Substitutions in a minibinder against a MABP domain-containing protein

Our target was a MABP domain-containing protein from Pseudomonadota: MPYVVNITAAAIDNDDWRSKLPPGEGWTVVTNKNGSAQDFNQGAKGKFIYIYYQTAQTGKGVSAIRFITGKDATPPAGWQKVNVDLNDGAGGLFIYLCFQNSAETNYIGRIQSGYGDTVQSAFGDFDEYAVVMAQDINQGAGGKFIYLGYNFNG

We started from this 63-residue minibinder: MRYKMFVLPLGDRFIVFYIDEDGYHLARVRRKPVPSADREFTEEERKELAASLNIDASELIPL

In silico complex, binder last:
């Protein structure tokens, strides 16, 4: 069963998320519950923000995702920072995705979004047992509540 | 004051908030909130959680 091995992001001026899809096998964009590419800046001014992940059947999997906040934030030791502000151009908090690869056997299998006009409606998009970062990615941008979550393959 | 977890109602379920050993906030949607083995929230961490969720701290129900 494939698992997540890499994560990246793009901040672009239009909704053409395919223009930033990384080359190579197994890359996809994080989608919402409707199967559409999730703009993490939805309903707000600023850049279109997409998150991409790569799945594979071999190699070190991603075991954890974390957000760090603040201009020039430094990731914890052993974590990789995706150097794209997920709140770019929206006039809000600087938010960066970090992830950790490991030799553990419990790897992340999929990544999804939840969004809505309330915290409850946004969280209602996630399955039971999803792990959700408790950070509104769209905070201070004047748009929807938007959260990122993931499930393990186990 | 210290809190083991917070919840928000979500229909017949709960949004359950935990804090890990590094002080990082995670959430899950659960039918049955189960106490975490991780460390407890401080009052300041309650306020930080509410700010990161973009809600008022009084909306978080402690358990």
């Amino acid at each position: 069963m494939p698992y997540v091995v890499n994560i990246t992001a793009a901040a672009i001026d239009n909704d053409d998320w395919r223009s930033k899809l990384p080359p190579g096998e197994g890359w996809t964009v994080v989608t919402n519950k409707n199967g559409s590419a999730q703009d993490f800046n939805q309903g707000a001014k600023g850049k279109f923000i997409y998150i991409y992940y790569q799945t594979a059947q071999t190699g070190k999997g991603v075991s954890a995702i974390r957000f760090i906040t603040g201009k020039d934030a430094t990731p914890p030791a052993g974590w990789q920072k995706v150097n794209v502000d997920l709140n770019d151009g929206a006039g809000g908090l600087f938010i960066y995705l970090c992830f950790q690869n490991s030799a553990e056997t419990n790897y992340i299998g999929r990544i999804q979004s939840g969004y809505g006009d309330t915290v409850q409606s946004a969280f209602g998009d996630f399955d039971e047992y999803a792990v959700v970062m408790a950070q509104d990615i769209n905070q201070g941008a004047g748009g929807k509540f938007i959260y990122l979550g993931y499930n393990f393959n186990g | 004051m210290r809190y083991k977890m917070f919840v928000l109602p979500l229909g017949d379920r709960f949004i359950v908030f935990y804090i890990d050993e590094d002080g990082y906030h995670l959430a899950r949607v659960r039918r049955k909130p189960v106490p975490s083995a991780d460390r407890e929230f401080t009052e300041e961490e309650r306020k930080e959680l509410a700010a990161s969720l973009n809600i008022d701290a009084s909306e978080l129900i402690p358990l």

Every structure and binding change described here was predicted by computer, and none was measured.

With Leu10Asn/Asn54Thr, the first mutant, predicted binding came out far weaker than for the starting design, which remained the incumbent. In the binder, Leu10 on the first strand had rested against the target's Gln120 and Gly124. Asn54, in a binder loop, had hydrogen-bonded to the target's Asp136 and lain against its Gln139 and Phe145. The mutant could not be placed reliably on the target, and this pair alone could not tell us which substitution was responsible.

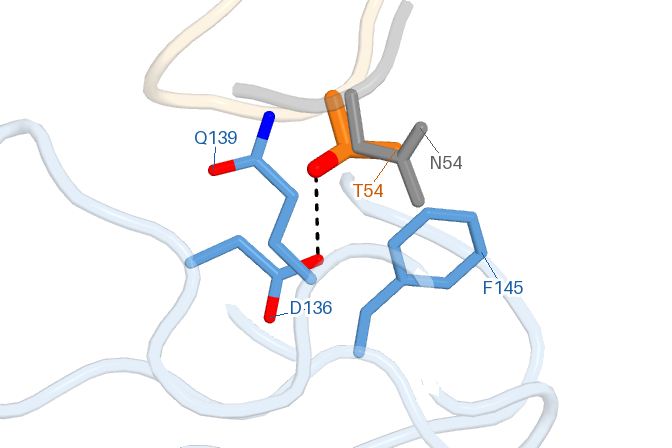
Asn54Thr, with the old side chain in gray, the new one in orange, and target residues Asp136, Gln139 and Phe145 in blue. These views use one predicted model apiece and draw its polar contacts as dashes; some don't hold up in repeat predictions, and the text doesn't count them.

Once Arg31Ala was in the sequence, computed affinity was essentially unchanged, so the incumbent stayed. This loop arginine had only grazed the target's Glu128, and alanine made no lasting contact. There was apparently little to lose.

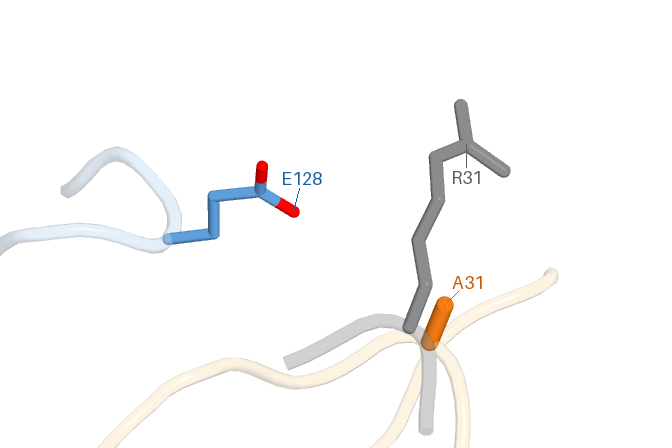
Arg31Ala beside the target's Glu128.

For predicted binding, Ile15Leu/Leu53Arg was very harmful, and it was dropped. Ile15, on the binder's second strand, had leaned on the target's Phe123, while Leu53, in the binder's helix, had nestled among the target's Phe123, Ala134 and Tyr147. No dependable arrangement of the complex emerged. A charge in that hydrophobic patch was the likelier culprit, although neither substitution was tested alone.

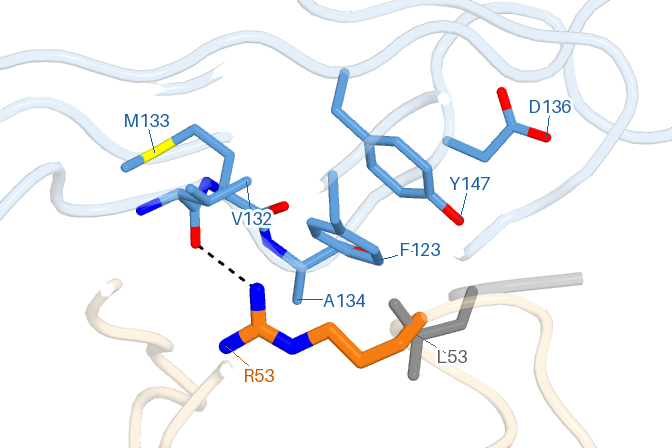
Leu53Arg among target residues including Phe123, Ala134 and Tyr147.

With Leu10Ser, modelled binding came out far weaker than for the incumbent, which kept its place. Again the binder had no well-defined position on the target, but this time a single substitution was enough. Small, polar serine presumably could not replace the nonpolar surface that leucine had laid against the target's Gln120 and Gly124.

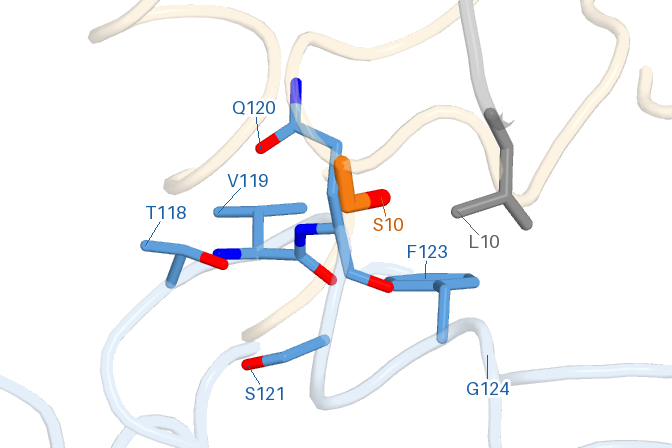
Leu10Ser laid onto the earlier design's pose, near the target's Gln120, Phe123 and Gly124.

Once Arg30Ala/Arg31Lys was introduced, expected affinity stayed about the same, and the pair was not kept. Arg30, on the binder's third strand, had lain against the target's Tyr129, and alanine gave that up. Lysine at position 31 skimmed the target's Glu128, much as arginine had. The Tyr129 contact therefore looked dispensable.

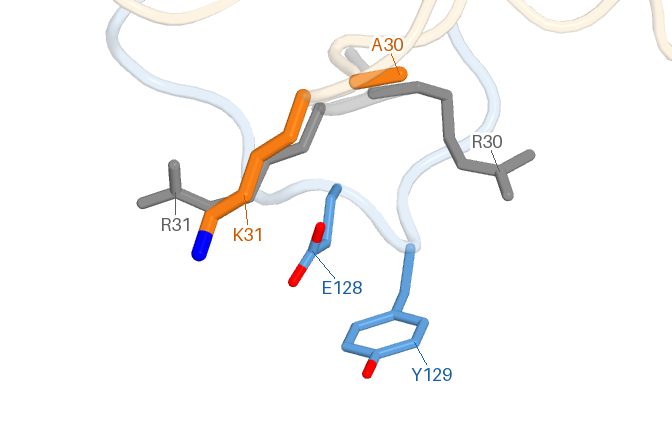
Arg30Ala/Arg31Lys with the target's Glu128 and Tyr129.

For modelled binding, Arg28Asp/Val29Asn was very damaging, and the incumbent stood. On the binder's third strand, Arg28 had rested on the target's Val131, and Val29 had brushed the target's Phe123 and residues 128 to 130. The mutant gave no trustworthy complex to inspect. Aspartate and asparagine are both poor strand formers, so they may have unsettled the strand whose backbone paired with the target's Val132.

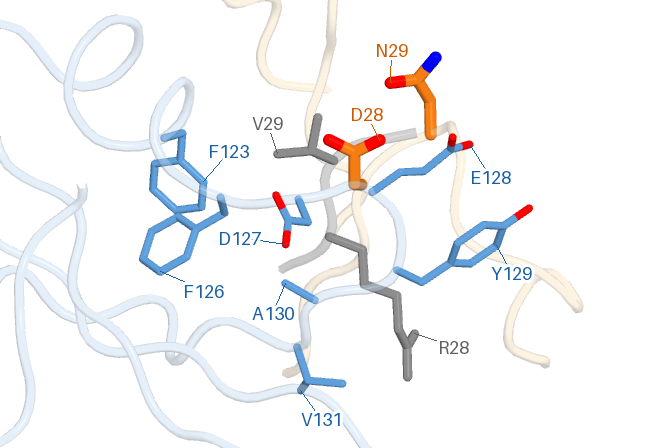
Arg28Asp/Val29Asn laid onto the earlier design's pose, with target residues including Phe123, Tyr129 and Val131.

With Asn54Tyr, binding was predicted to be weaker, so asparagine stayed. Tyrosine still reached the target's Phe145 but lost the hydrogen bond to its Asp136 and the packing against Asp136 and Gln139. Nearby, the binder's Ala51 and Ser52 lost hydrogen bonds as well. The large ring probably disturbed a polar network that suited a compact amide, and contacts gained elsewhere did not compensate.

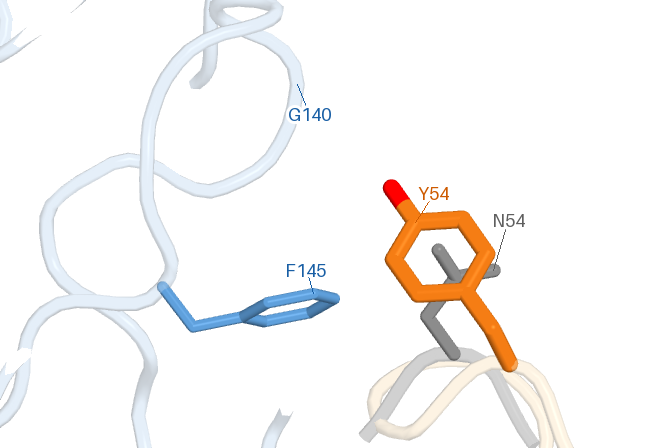
Asn54Tyr with the target's Gly140 and Phe145, the old binder laid onto the new pose.

Once Tyr24Asn was in the sequence, predicted affinity was higher, and this mutant became the incumbent. Tyrosine, on the binder's third strand, had simply rested against the target's Arg66. Asparagine kept that contact and added a hydrogen bond, for which an amide oxygen and an arginine are well matched. The binder's Asp20 and Asp22 lost their salt bridges to Arg66, while its Leu8, Phe17 and His25 settled against the target's Val119, Phe123 and Ala134, respectively. The gain may have come from the new bond, the shifted packing, or both.

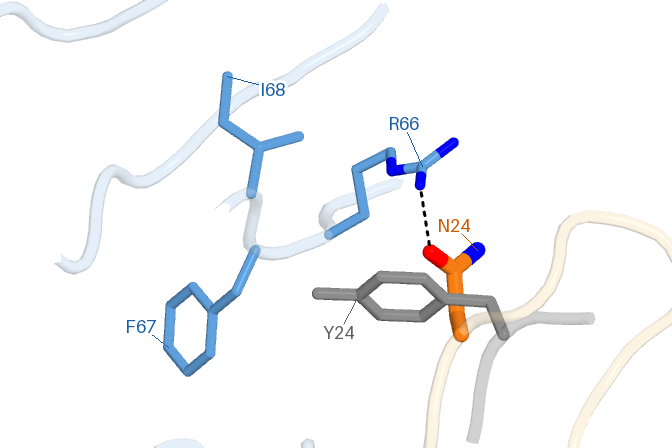
Tyr24Asn with the target's Arg66, Phe67 and Ile68.

For computed binding, Phe17Leu/Asn54Ile was harmful, and it was set aside. Phe17, on the binder's second strand, had met the target's Phe123, whereas leucine only grazed the target's Ala134. Isoleucine at position 54 stayed against the target's Asp136 and Gln139, but the hydrogen bond and the Phe145 contact were gone. That again suggested a role for the amide, though losing the aromatic ring could also have mattered.

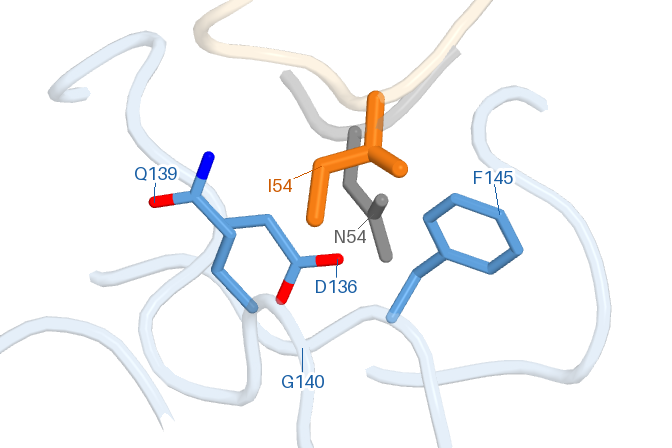
Asn54Ile with the target's Asp136, Gln139, Gly140 and Phe145.

With Leu10Glu, expected binding came out weaker than for the incumbent, so leucine was retained. It had been sitting against the target's Gln120 and Phe123, which glutamate hardly reached. A new hydrogen bond from the binder's Arg13 to the backbone of the target's Gly124 did not make up the difference. As with serine, a polar group seemed a poor match for this face of the target helix.

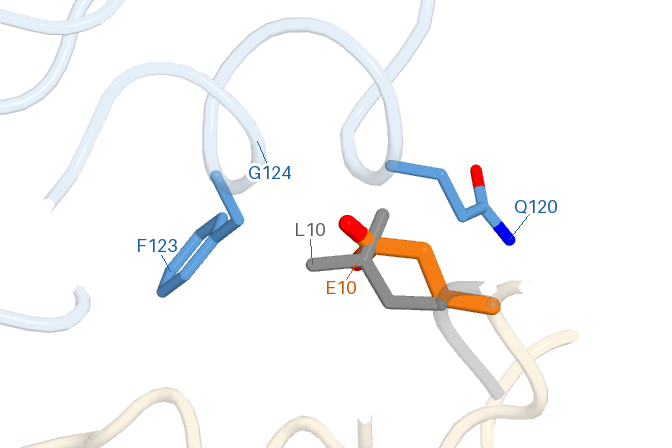
Leu10Glu with the target's Gln120, Phe123 and Gly124.

Once Arg31Trp was in place, modelled affinity was lower, and the mutant was discarded. In the incumbent, arginine lay against the target's Glu128, and tryptophan formed a hydrogen bond to that residue instead. Elsewhere, contacts came and went, including the loss of the one between the binder's Phe17 and the target's Phe123. The contacts did not clearly explain this result.

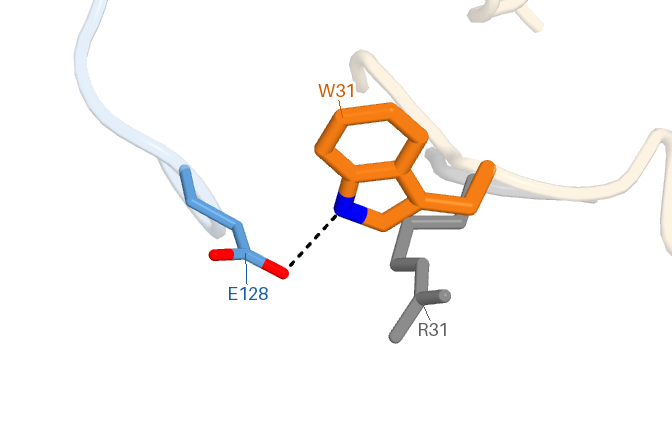
Arg31Trp beside the target's Glu128.

For predicted binding, His25Phe/Lys47Glu was beneficial, and both substitutions joined Tyr24Asn in the new incumbent. On the binder's third strand, phenylalanine kept histidine's backbone hydrogen bond with the target's Ala134 but no longer packed against it. The binder's Phe17 shifted from the target's Phe123 to Ala134, and its Ser52 gained hydrogen bonds to the target's Gln135 and the Ala134 backbone. Position 47, in the binder's helix, had no lasting target contact before or after. The benefit may therefore have been indirect, and neither substitution could be credited alone.

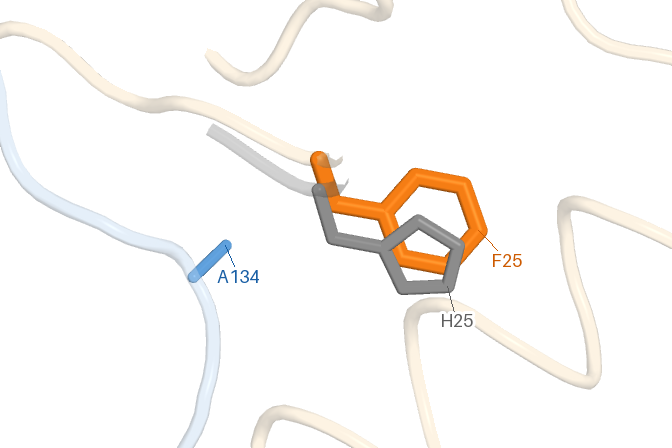
His25Phe beside the target's Ala134.

With Leu8Ile/Ser52Arg, computed binding came out about equal to that of the incumbent, which stayed. On the binder's first strand, isoleucine touched the target's Gln120 where leucine had touched Val119. In the binder's helix, arginine lost serine's hydrogen bond to the backbone of the target's Ala134, but kept the bonds to Gln135 and Asp136 and also lay along Gln135. These looked like even trades.

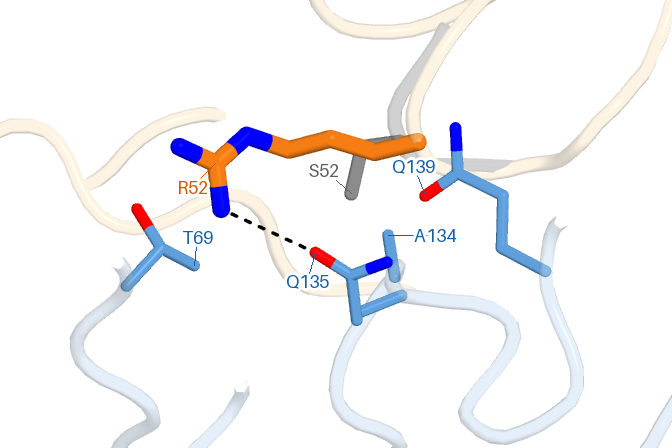
Ser52Arg in the double mutant, with the target's Thr69, Ala134, Gln135 and Gln139.

Once Ser52Arg was made on its own, predicted affinity was again about unchanged, and serine was retained. Here the hydrogen bonds to the target's Ala134 and Gln135 disappeared, while arginine rested on Gln135 and preserved the backbone pairing with Asp136. That pairing needs no particular side chain, which may explain the tolerance.

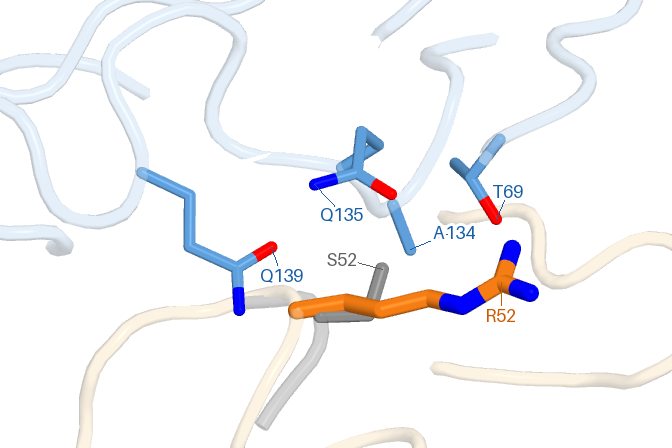
Ser52Arg alone, with the target's Thr69, Ala134, Gln135 and Gln139.

For expected binding, Leu26Asp was severely harmful, and it was rejected. Leucine, on the binder's third strand, had lain against the target's Met133, while aspartate only skimmed the target's Val131, Val132 and Ala134. The binder's Phe25 lost its backbone hydrogen bond with Ala134, and its Val29 came away from the target's Phe123. A short, charged side chain facing this nonpolar stretch probably loosened the strand pairing, and a restored salt bridge from the binder's Asp22 to the target's Arg66 did not rescue it.

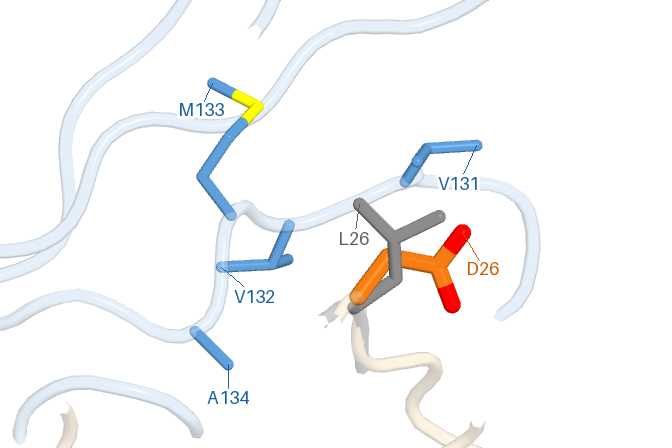
Leu26Asp with the target's Val131, Val132, Met133 and Ala134.

With Arg31Lys, modelled binding came out about level with the incumbent, so nothing was carried forward. By now the binder's Arg31 formed a salt bridge with the target's Glu128, and lysine held no persistent contact. The bridge apparently contributed little, as is common for charge pairs on a protein's surface.

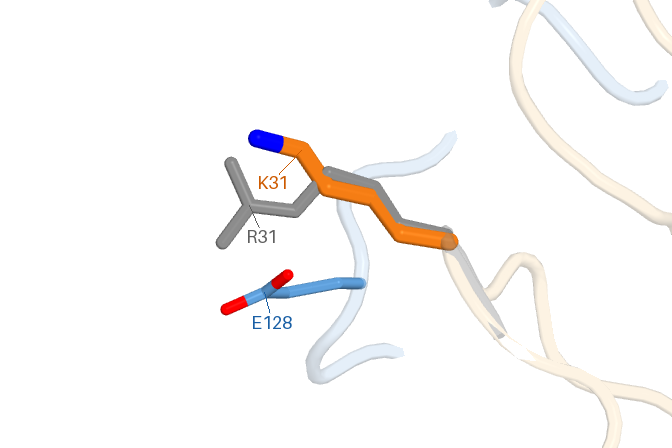
Arg31Lys beside the target's Glu128.

Once Ala51Arg/Ser52Arg was in the binder's helix, computed affinity was much the same, and the incumbent remained. Position 51 still hydrogen-bonded through its backbone to the target's Gln139. Position 52 again exchanged hydrogen bonds for packing against the target's Gln135 while staying paired with Asp136. Both positions seemed to work mainly through their backbones.

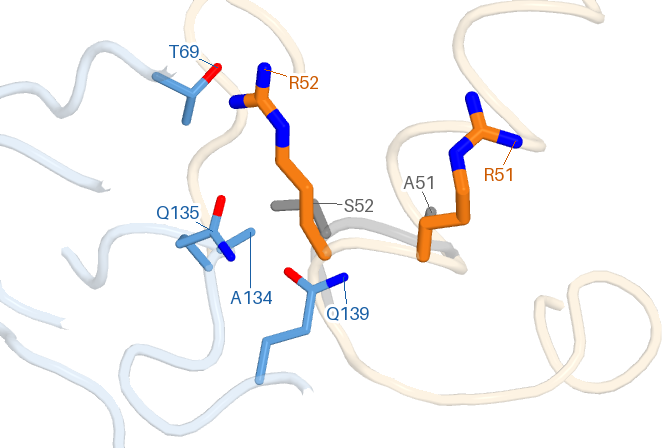
Ala51Arg/Ser52Arg with the target's Thr69, Ala134, Gln135 and Gln139.

The best design overall thus carried Tyr24Asn/His25Phe/Lys47Glu. Its interface was modelled with confidence, and it was predicted to bind far better than the starting design.

Its sequence was: MRYKMFVLPLGDRFIVFYIDEDGNFLARVRRKPVPSADREFTEEEREELAASLNIDASELIPL

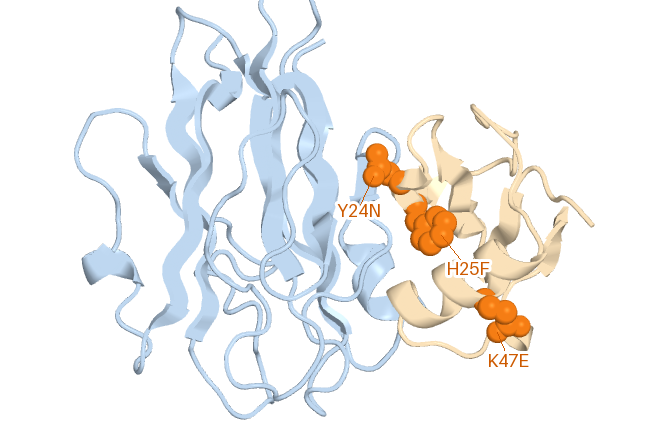
The final complex, with the target in pale blue, the binder in pale orange and the side chains of Tyr24Asn/His25Phe/Lys47Glu as orange spheres.

So what did this target want from a binder? The predictions favored a strand paired, through binder positions 25 and 27, with the backbone of the target's Ala134 and Val132, and a nonpolar Leu26 against the target's Met133. They favored leucine at binder position 10 against the target helix. The binder's Ile15, Phe17, Val29 and Leu53 completed the hydrophobic cover over the target's Phe123, Ala134 and Tyr147, although these were only changed in pairs. Compact amides were preferred at binder position 24, facing the target's Arg66, and at 54, facing its Asp136, and the binder's Phe25 and Glu47 were favored together.

The predictions argued against polar or charged side chains at binder position 10, aspartate at 26, tyrosine at 54 and tryptophan at 31. Less directly, they discouraged other replacements of the binder's Asn54, arginine at 53 and poor strand formers at 28 and 29. Binder positions 8, 30, 51 and 52 tolerated what was tried, and salt bridges appeared to matter less than backbone pairing, nonpolar packing and well-placed amides.